Researcher: The target is a GIY-YIG nuclease family protein from a Betaproteobacteria bacterium: MAHLSTRALAARARAAKRWYVYLILCRRGAIYTGIARNVAVRYAQHVAGTGARYTHANPPSCLLVKFACLNQSEASRMEAAIKRLAASDKRKLVDKTGATVRKLLFG

The starting antibody Fv, with each chain numbered sequentially, is: VH: QVQLQQPGTELVKPGASVKLSCKASGYTVTFSDMHWVKQRPGQGLEWIGHIDLSDDSTNYNEKFKRMATLTVDKSSSTAYMQLSSLTSEDSAVYYCARYSQRGGRKEEYWGQGTSVTVSS VL: EIQMTQTTSSLSASLGDRVTISCRASQDIIDDLNWYQQKPDGTVKLLIYYASKLASGVPSRFSGSGSGTDYSLTISNLEQEDIATYFCQQDLLSGPTFGGGTKLEIK

The two are predicted to dock like this:
Amino acid sequence: MAHLSTRALAARARAAKRWYVYLILCRRGAIYTGIARNVAVRYAQHVAGTGARYTHANPPSCLLVKFACLNQSEASRMEAAIKRLAASDKRKLVDKTGATVRKLLFG
Amino acid sequence: QVQLQQPGTELVKPGASVKLSCKASGYTVTFSDMHWVKQRPGQGLEWIGHIDLSDDSTNYNEKFKRMATLTVDKSSSTAYMQLSSLTSEDSAVYYCARYSQRGGRKEEYWGQGTSVTVSS
Amino acid sequence: EIQMTQTTSSLSASLGDRVTISCRASQDIIDDLNWYQQKPDGTVKLLIYYASKLASGVPSRFSGSGSGTDYSLTISNLEQEDIATYFCQQDLLSGPTFGGGTKLEIK
């Protein structure tokens, strides 16, 4: 316990509050877009059929990509913008960086 | 296994243009951004821009917008960067790089770089 | 644009040493920070992404830490093959930018 500094504890707390936007490849090729603070936990909920109505009906195949977001507001804006993309454009996001995805979505 | 092949050297005269190639092999380039990076001798790295190999859309660092042009030939899986009106300050190594984060895991592949020397 | 600063341009250490290389961003980059290794022959490899995640095939003696504007790369148990220049890079906004690099030499 003495090896954790106040700065280290604060950094862990900030990381726990960070938001992500993420994409899941579902059966039959559908792509689900969501936001979460813990993508691994959220993905597990989707796999278990308790994550969302859509992924219950269309089970996940894999996590495609996630992007760290500045805050929940940006995560929601990115989610909405990604949902408007055609499926082929959503698949291209696996090759985008945080900077290039923002440029694509918001110019 | 993805490999990015670049020619090793280019010698050019001031005021000339050069077209640098970056050939991808071992993977298809459709759905992949190709990035270009400059490094002057003994200096750090500067991002020049990228091209989306699927639709040819480009994004440039404003510093390079007037001199660099990115293109792709999908039939040969080769990305190109043309540099115009070269001066001695453009003598540098130029890298191409490909980025992907499939399943949340980042993968990056870098070419070995092309050393461009601008000299009379 | 986001400026990345590595104040130490060169560093000498002995085999087996623990080395820490620092990087500072001009604004909060929310851990969207990469570390690259450039060998003397010019070969560039990604070492760390998202501030602390090890890239595939990178030895566990490399680790990344930090948050907000202050980040560090640590190499434990320094080996001869670690002779290289190390660059940090932000990947959050408006085209990626790199730190000036820290050249590591073994004495």

Modeller: Every structure and binding effect here is computed, not measured.

Researcher: In CDR-L3, LC Asp91 hydrogen-bonds to target Thr97, Gly98 and Ala99, while LC Leu93 grazes target Ala99 and Arg102. Is LC D91F with L93V likely to gain or lose affinity?

Modeller: Likely to lose it. No reliable pose emerges, so the cause is uncertain.

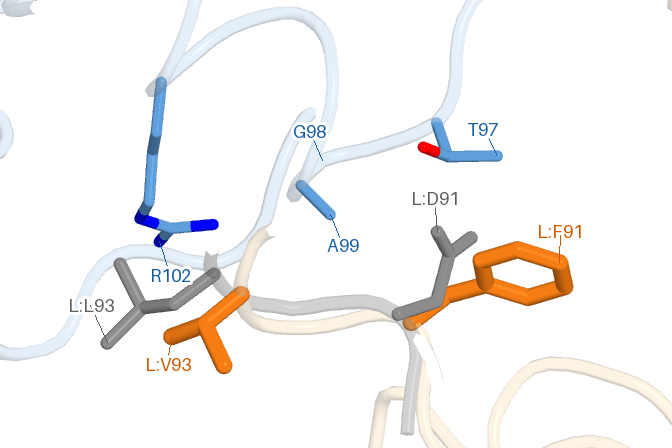
LC D91F and L93V near target Thr97 to Ala99 and Arg102, with old side chains gray, new ones orange and target residues blue. Only one of the repeated predictions is pictured each time, with dashes for its possible hydrogen bonds; only those that persist from model to model count as bonds in the text.

Researcher: HC Asn59 rests against target Lys103. What's the likely effect of N59D?

Modeller: Likely no real change, so it isn't kept. A salt bridge to Lys103 forms, perhaps offset by contacts lost elsewhere.

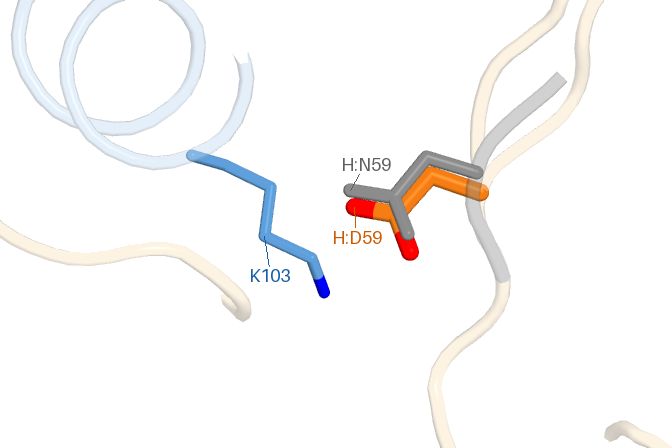
HC N59D beside target Lys103.

Researcher: HC Tyr99 lies against target Asp95 to Thr97; LC Asp32 brushes target Gly98. Your best estimate for HC Y99V with LC D32S?

Modeller: Binding strengthens, by this estimate, making this the current lead. Valine touches only Thr97 and serine nothing steadily. Less bulk or charge may help, but neither swap is isolated.

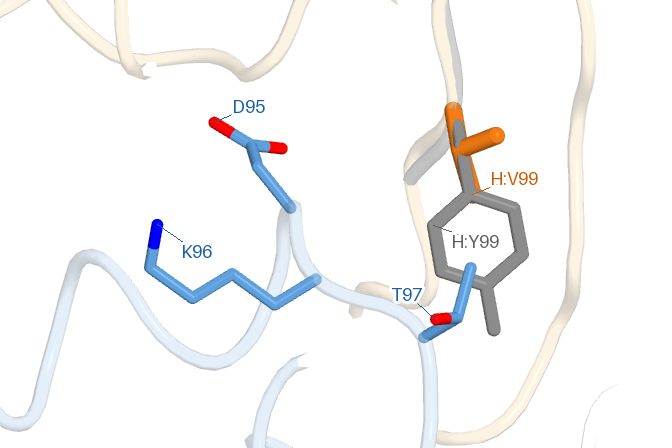
HC Y99V with target Asp95, Lys96 and Thr97.

Researcher: HC Ser100 skims target Val94 and Asp95; LC Asp91 bonds backbone to backbone with target Ala99. Which way would HC S100G with LC D91E move binding?

Modeller: Sharply downward, as modelled. Glycine skims Asp95 and glutamate meets Thr97, but backbone bonds to target Ala99, Val94 and Leu64 disappear, suggesting both loops shift.

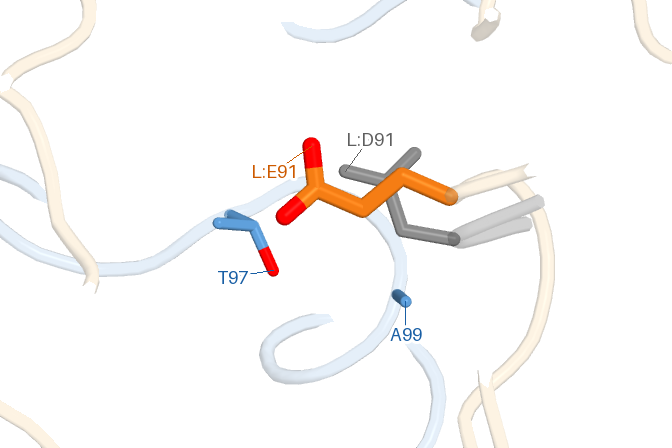
LC D91E with target Thr97 and Ala99.

Researcher: LC Asp28 has no steady contact; LC Leu92 touches target Leu70 and bonds through its backbone to target Arg102. How do you rate LC D28A with L92T?

Modeller: Very harmful, most likely. The pose is too uncertain to say why.

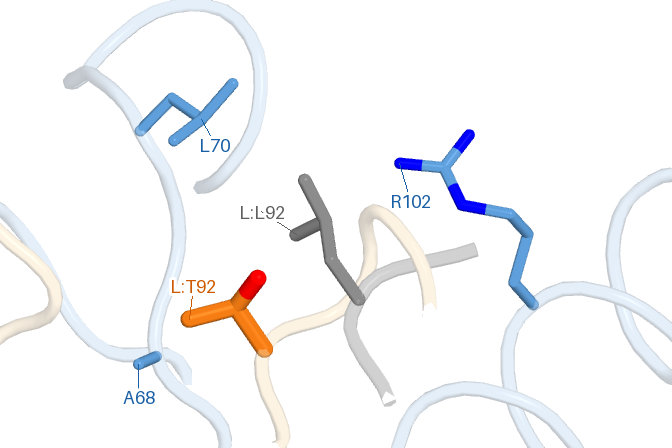
LC L92T near target Ala68, Leu70 and Arg102.

Researcher: Neither HC Ser57 nor HC Glu108 steadily touches the target. Is binding impaired by HC S57K with E108S?

Modeller: No, it's predicted to improve, and this becomes the current lead. Neither new residue makes steady contact. LC Lys53 no longer sits near target Lys66, possibly easing repulsion, but the contacts explain little.

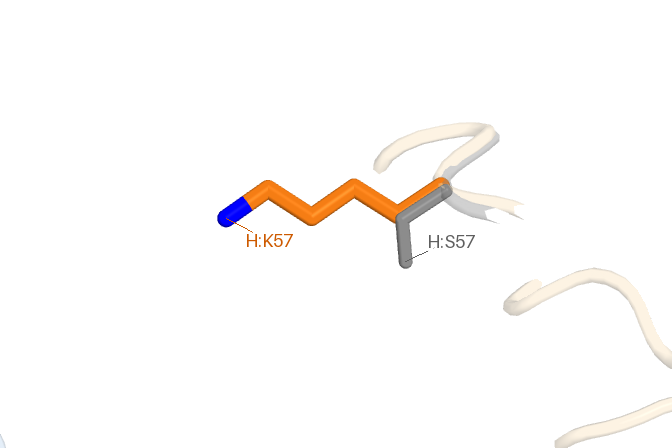
HC S57K, with no target residue near enough to draw.

Researcher: HC Gln101 hydrogen-bonds to the backbone of target Val94 and Lys96; LC Leu92 still meets target Leu70 and Arg102. Would HC Q101F with LC L92I gain or lose affinity?

Modeller: Probably lose it. Isoleucine keeps most of leucine's contacts. Phenylalanine lies along target Leu63 to Val65, but the Lys96 bond goes, as do backbone bonds from HC Arg102 and Gly103. The added packing apparently cannot compensate.

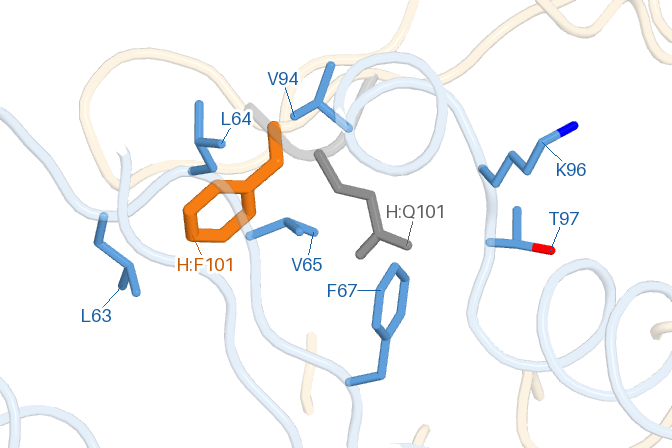
HC Q101F among target Leu63 to Val65, Val94 and Lys96.

Researcher: HC Ser54 hydrogen-bonds to target Lys92. HC Arg102 packs and backbone-bonds with target Val94 and forms a salt bridge with Asp95. What would HC S54G with R102V do?

Modeller: Likely cause a large loss in binding. Glycine hardly reaches Lys92 and valine keeps only the Val94 packing, so lost polar contacts are a plausible cause.

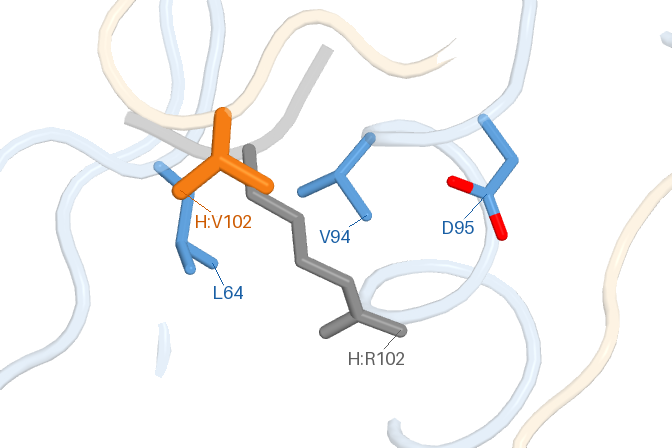
HC R102V with target Leu64, Val94 and Asp95.

Researcher: In CDR-L1, LC Ile30 sits against target Ala68, Cys69 and Leu70. Does I30W strengthen, weaken or preserve binding?

Modeller: Weakens it, by this estimate. Tryptophan retains only Leu70, suggesting the ring fits this patch poorly.

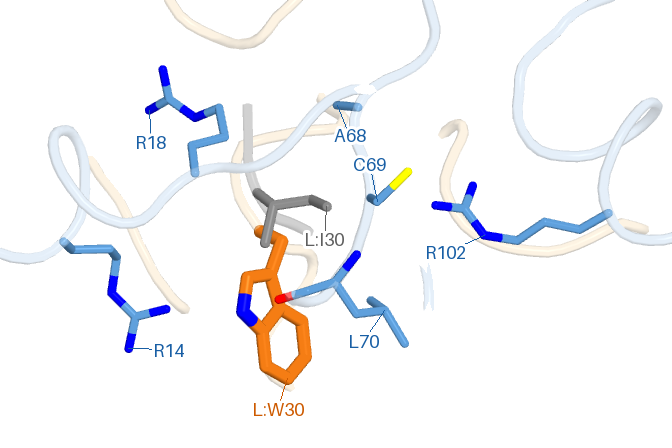
LC I30W near target Arg18 and Ala68 to Leu70.

Researcher: HC Arg102 holds target Val94 and Asp95, and LC Asp91 holds target Ala99. Where would HC R102N with LC D91W take binding?

Modeller: Far downward, in the prediction. No trustworthy pose results, so neither swap can be singled out.

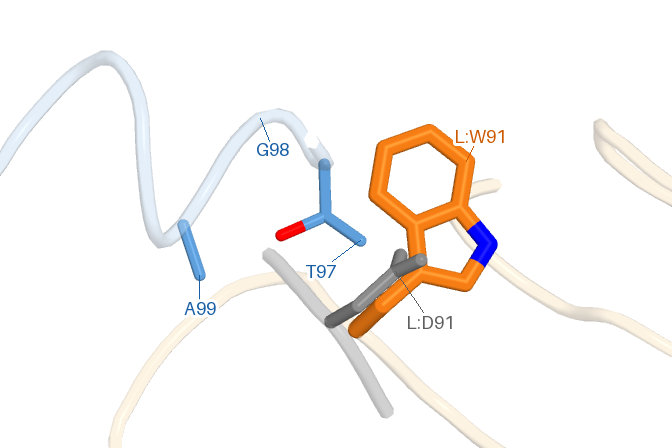
LC D91W near target Thr97, Gly98 and Ala99.

Researcher: Given those same Val94 and Asp95 contacts, how does HC R102H rate alone?

Modeller: Harmful, most likely. Histidine only brushes target Leu64 and Val94. Being shorter and mostly uncharged, it probably cannot replace arginine's packing and salt bridge.

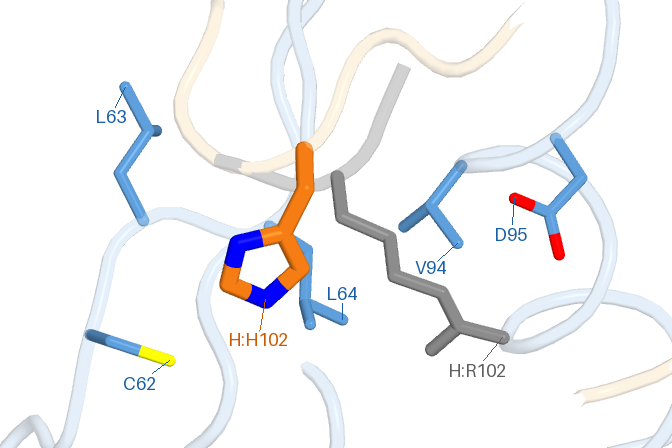
HC R102H near target Leu64, Val94 and Asp95.

Researcher: HC Ser54 bonds to target Lys92, and HC Ser100 grazes target Val94 and Asp95. Does HC S54I with S100G impair binding?

Modeller: Yes, severely, as computed. Isoleucine touches Lys92 without a hydrogen bond. Glycine grazes the same residues, but HC Gln101 loses its bond to target Lys96 and HC Arg102 releases Val94, perhaps because glycine loosens CDR-H3.

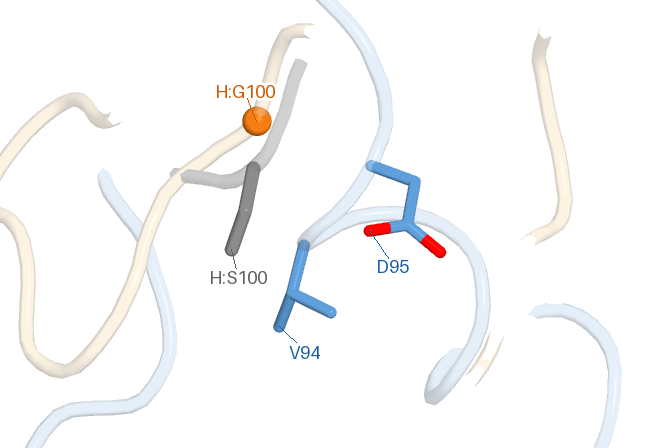
HC S100G with target Val94 and Asp95.

Researcher: LC Leu92 contacts target Leu70 and Arg102. Is L92Q likely to gain or lose affinity?

Modeller: Likely to gain a great deal; it becomes the current lead. Glutamine keeps the Arg102 bond and adds bonds to the backbone of target Gly98 and Ala99. Its amide can bond where leucine's hydrocarbon cannot, which probably explains the gain. LC Asp28 also pairs with target Arg18.

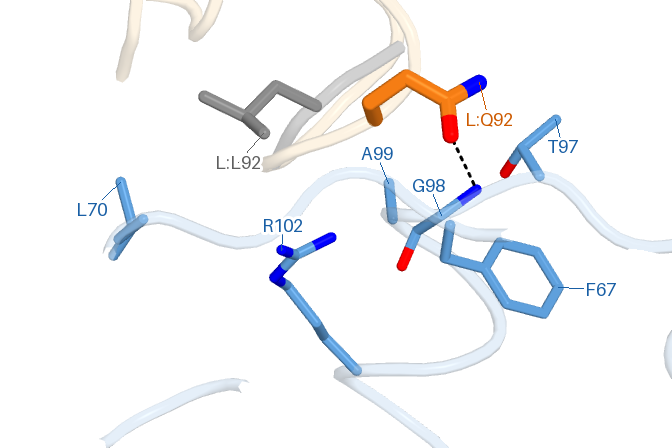
LC L92Q among target Leu70, Gly98, Ala99 and Arg102.

Researcher: In CDR-H1, HC Phe31 leans on target Lys92, and HC Asp33 forms a salt bridge with target Lys96. What's the likely effect of HC F31Q with D33E?

Modeller: Likely a loss in binding. Glutamine only skims target Asp95. Glutamate bonds to target Thr100 and touches Lys96 without the salt bridge. Looser holds on both lysines may be responsible.

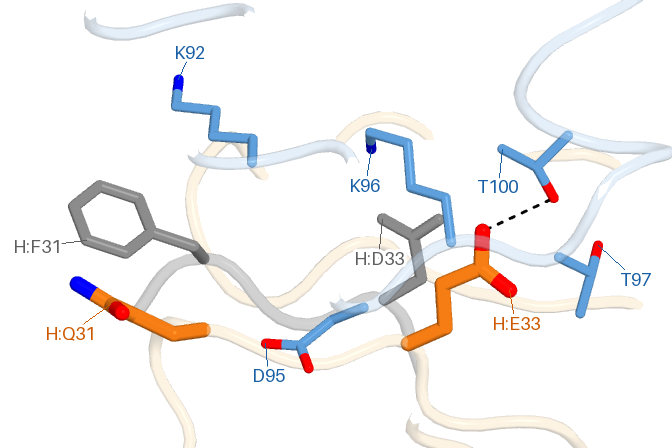
HC D33E and F31Q near target Lys92, Asp95, Lys96 and Thr100.

Researcher: LC Ser94 just reaches target Ala99. What's your estimate for S94P?

Modeller: Binding weakens greatly, by this estimate. Proline meets target Lys103, but LC Gln92 loses target Gly98. The rigid ring may reshape CDR-L3.

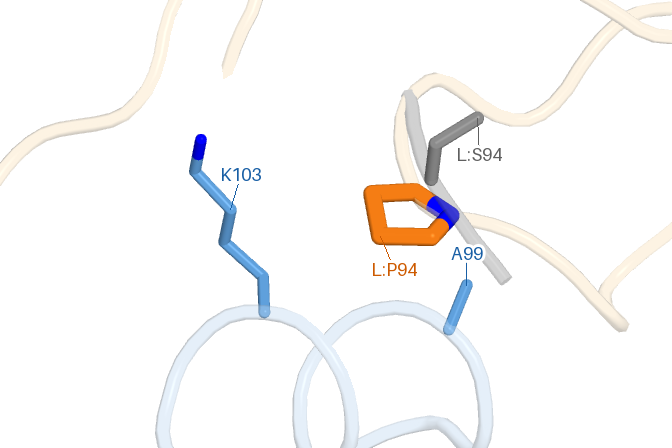
LC S94P with target Ala99 and Lys103.

Researcher: LC Ile30 spans target Arg18 and Ala68 to Leu70; LC Ser32 brushes Ala68. In what direction would LC I30V with S32A move binding?

Modeller: Steeply downward, as modelled. Valine keeps only Cys69 and Leu70, alanine has no steady contact, and LC Gln92 again loses target Gly98. Reduced packing may unsettle the neighbouring loop.

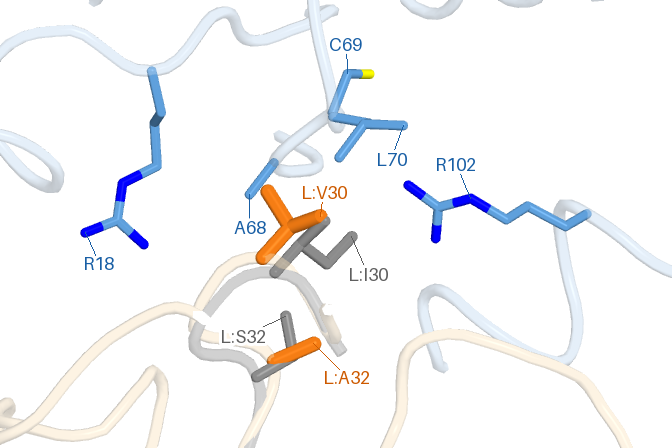
LC I30V and S32A near target Arg18 and Ala68 to Leu70.

Researcher: LC Asp28 pairs with target Arg18, and LC Asp91 bonds to target Thr97 and Ala99. Rate LC D28Y with D91E.

Modeller: Very harmful, most likely. Glutamate keeps aspartate's contacts, while tyrosine trades the salt bridge for packing on target Arg14. That trade may be costly, though the other D91E variant also fares badly.

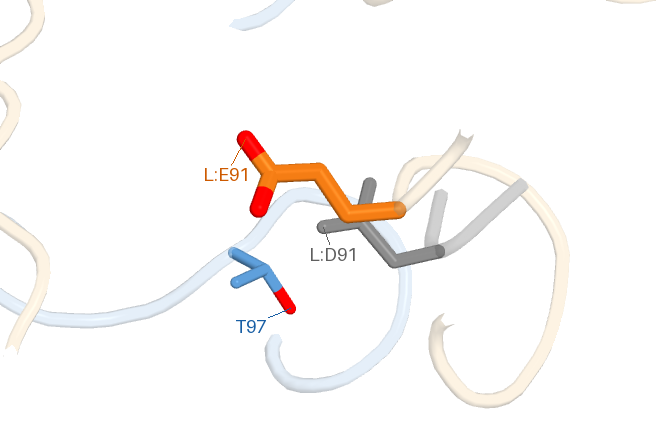
LC D91E beside target Thr97.

Researcher: HC Asp52 forms a salt bridge with target Lys96; LC Asp91 holds target Thr97 and Ala99. Is binding impaired by HC D52F with LC D91Y?

Modeller: Yes, heavily, in the prediction, and no dependable pose remains. Both swaps replace an acid with a ring, but their roles cannot be separated.

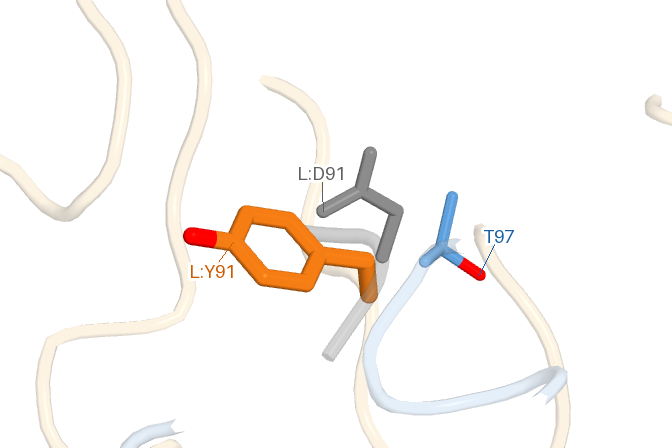
LC D91Y near target Thr97, with the variant laid onto the earlier design's pose.

Researcher: Which design comes out best?

Modeller: The one carrying HC S57K, Y99V and E108S with LC D32S and L92Q. It is predicted to bind far better than the start, with a confidently modelled interface: VH: QVQLQQPGTELVKPGASVKLSCKASGYTVTFSDMHWVKQRPGQGLEWIGHIDLSDDKTNYNEKFKRMATLTVDKSSSTAYMQLSSLTSEDSAVYYCARVSQRGGRKESYWGQGTSVTVSS VL: EIQMTQTTSSLSASLGDRVTISCRASQDIIDSLNWYQQKPDGTVKLLIYYASKLASGVPSRFSGSGSGTDYSLTISNLEQEDIATYFCQQDQLSGPTFGGGTKLEIK

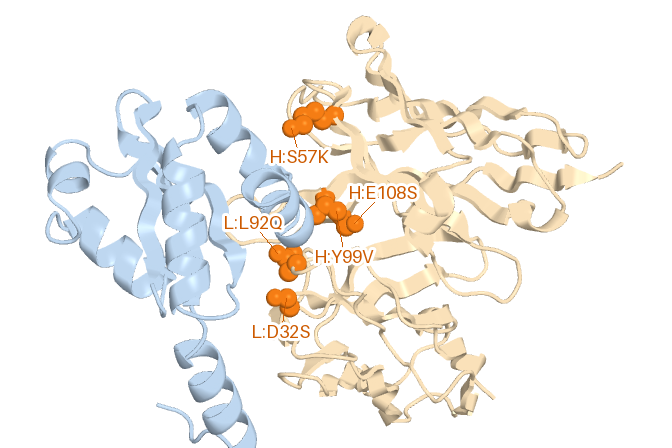
The final complex, target pale blue and binder pale orange, with side chains that differ from the start as orange spheres.

Researcher: What does this target want from a binder?

Modeller: The predictions favor acids facing its basic residues: HC Asp33 and Asp52 at Lys96, HC Asp55 at Lys92 alongside HC Ser54's hydroxyl, and LC Asp28 and Asp31 at Arg18. They also favor backbone bonding, with HC Gln101, Arg102 and Gly103 meeting target Leu64, Val94 and Lys96, and LC Asp91 and Gln92 meeting target Thr97 to Ala99. Single swaps support glutamine at LC 92, arginine at HC 102 and isoleucine at LC 30, against the target's Ala68 to Leu70 patch.

They disfavor tryptophan at LC 30 and proline at LC 94. Replacing LC Asp91 or HC Ser54, or putting glycine at HC 100, also looks risky, though those swaps never appear alone.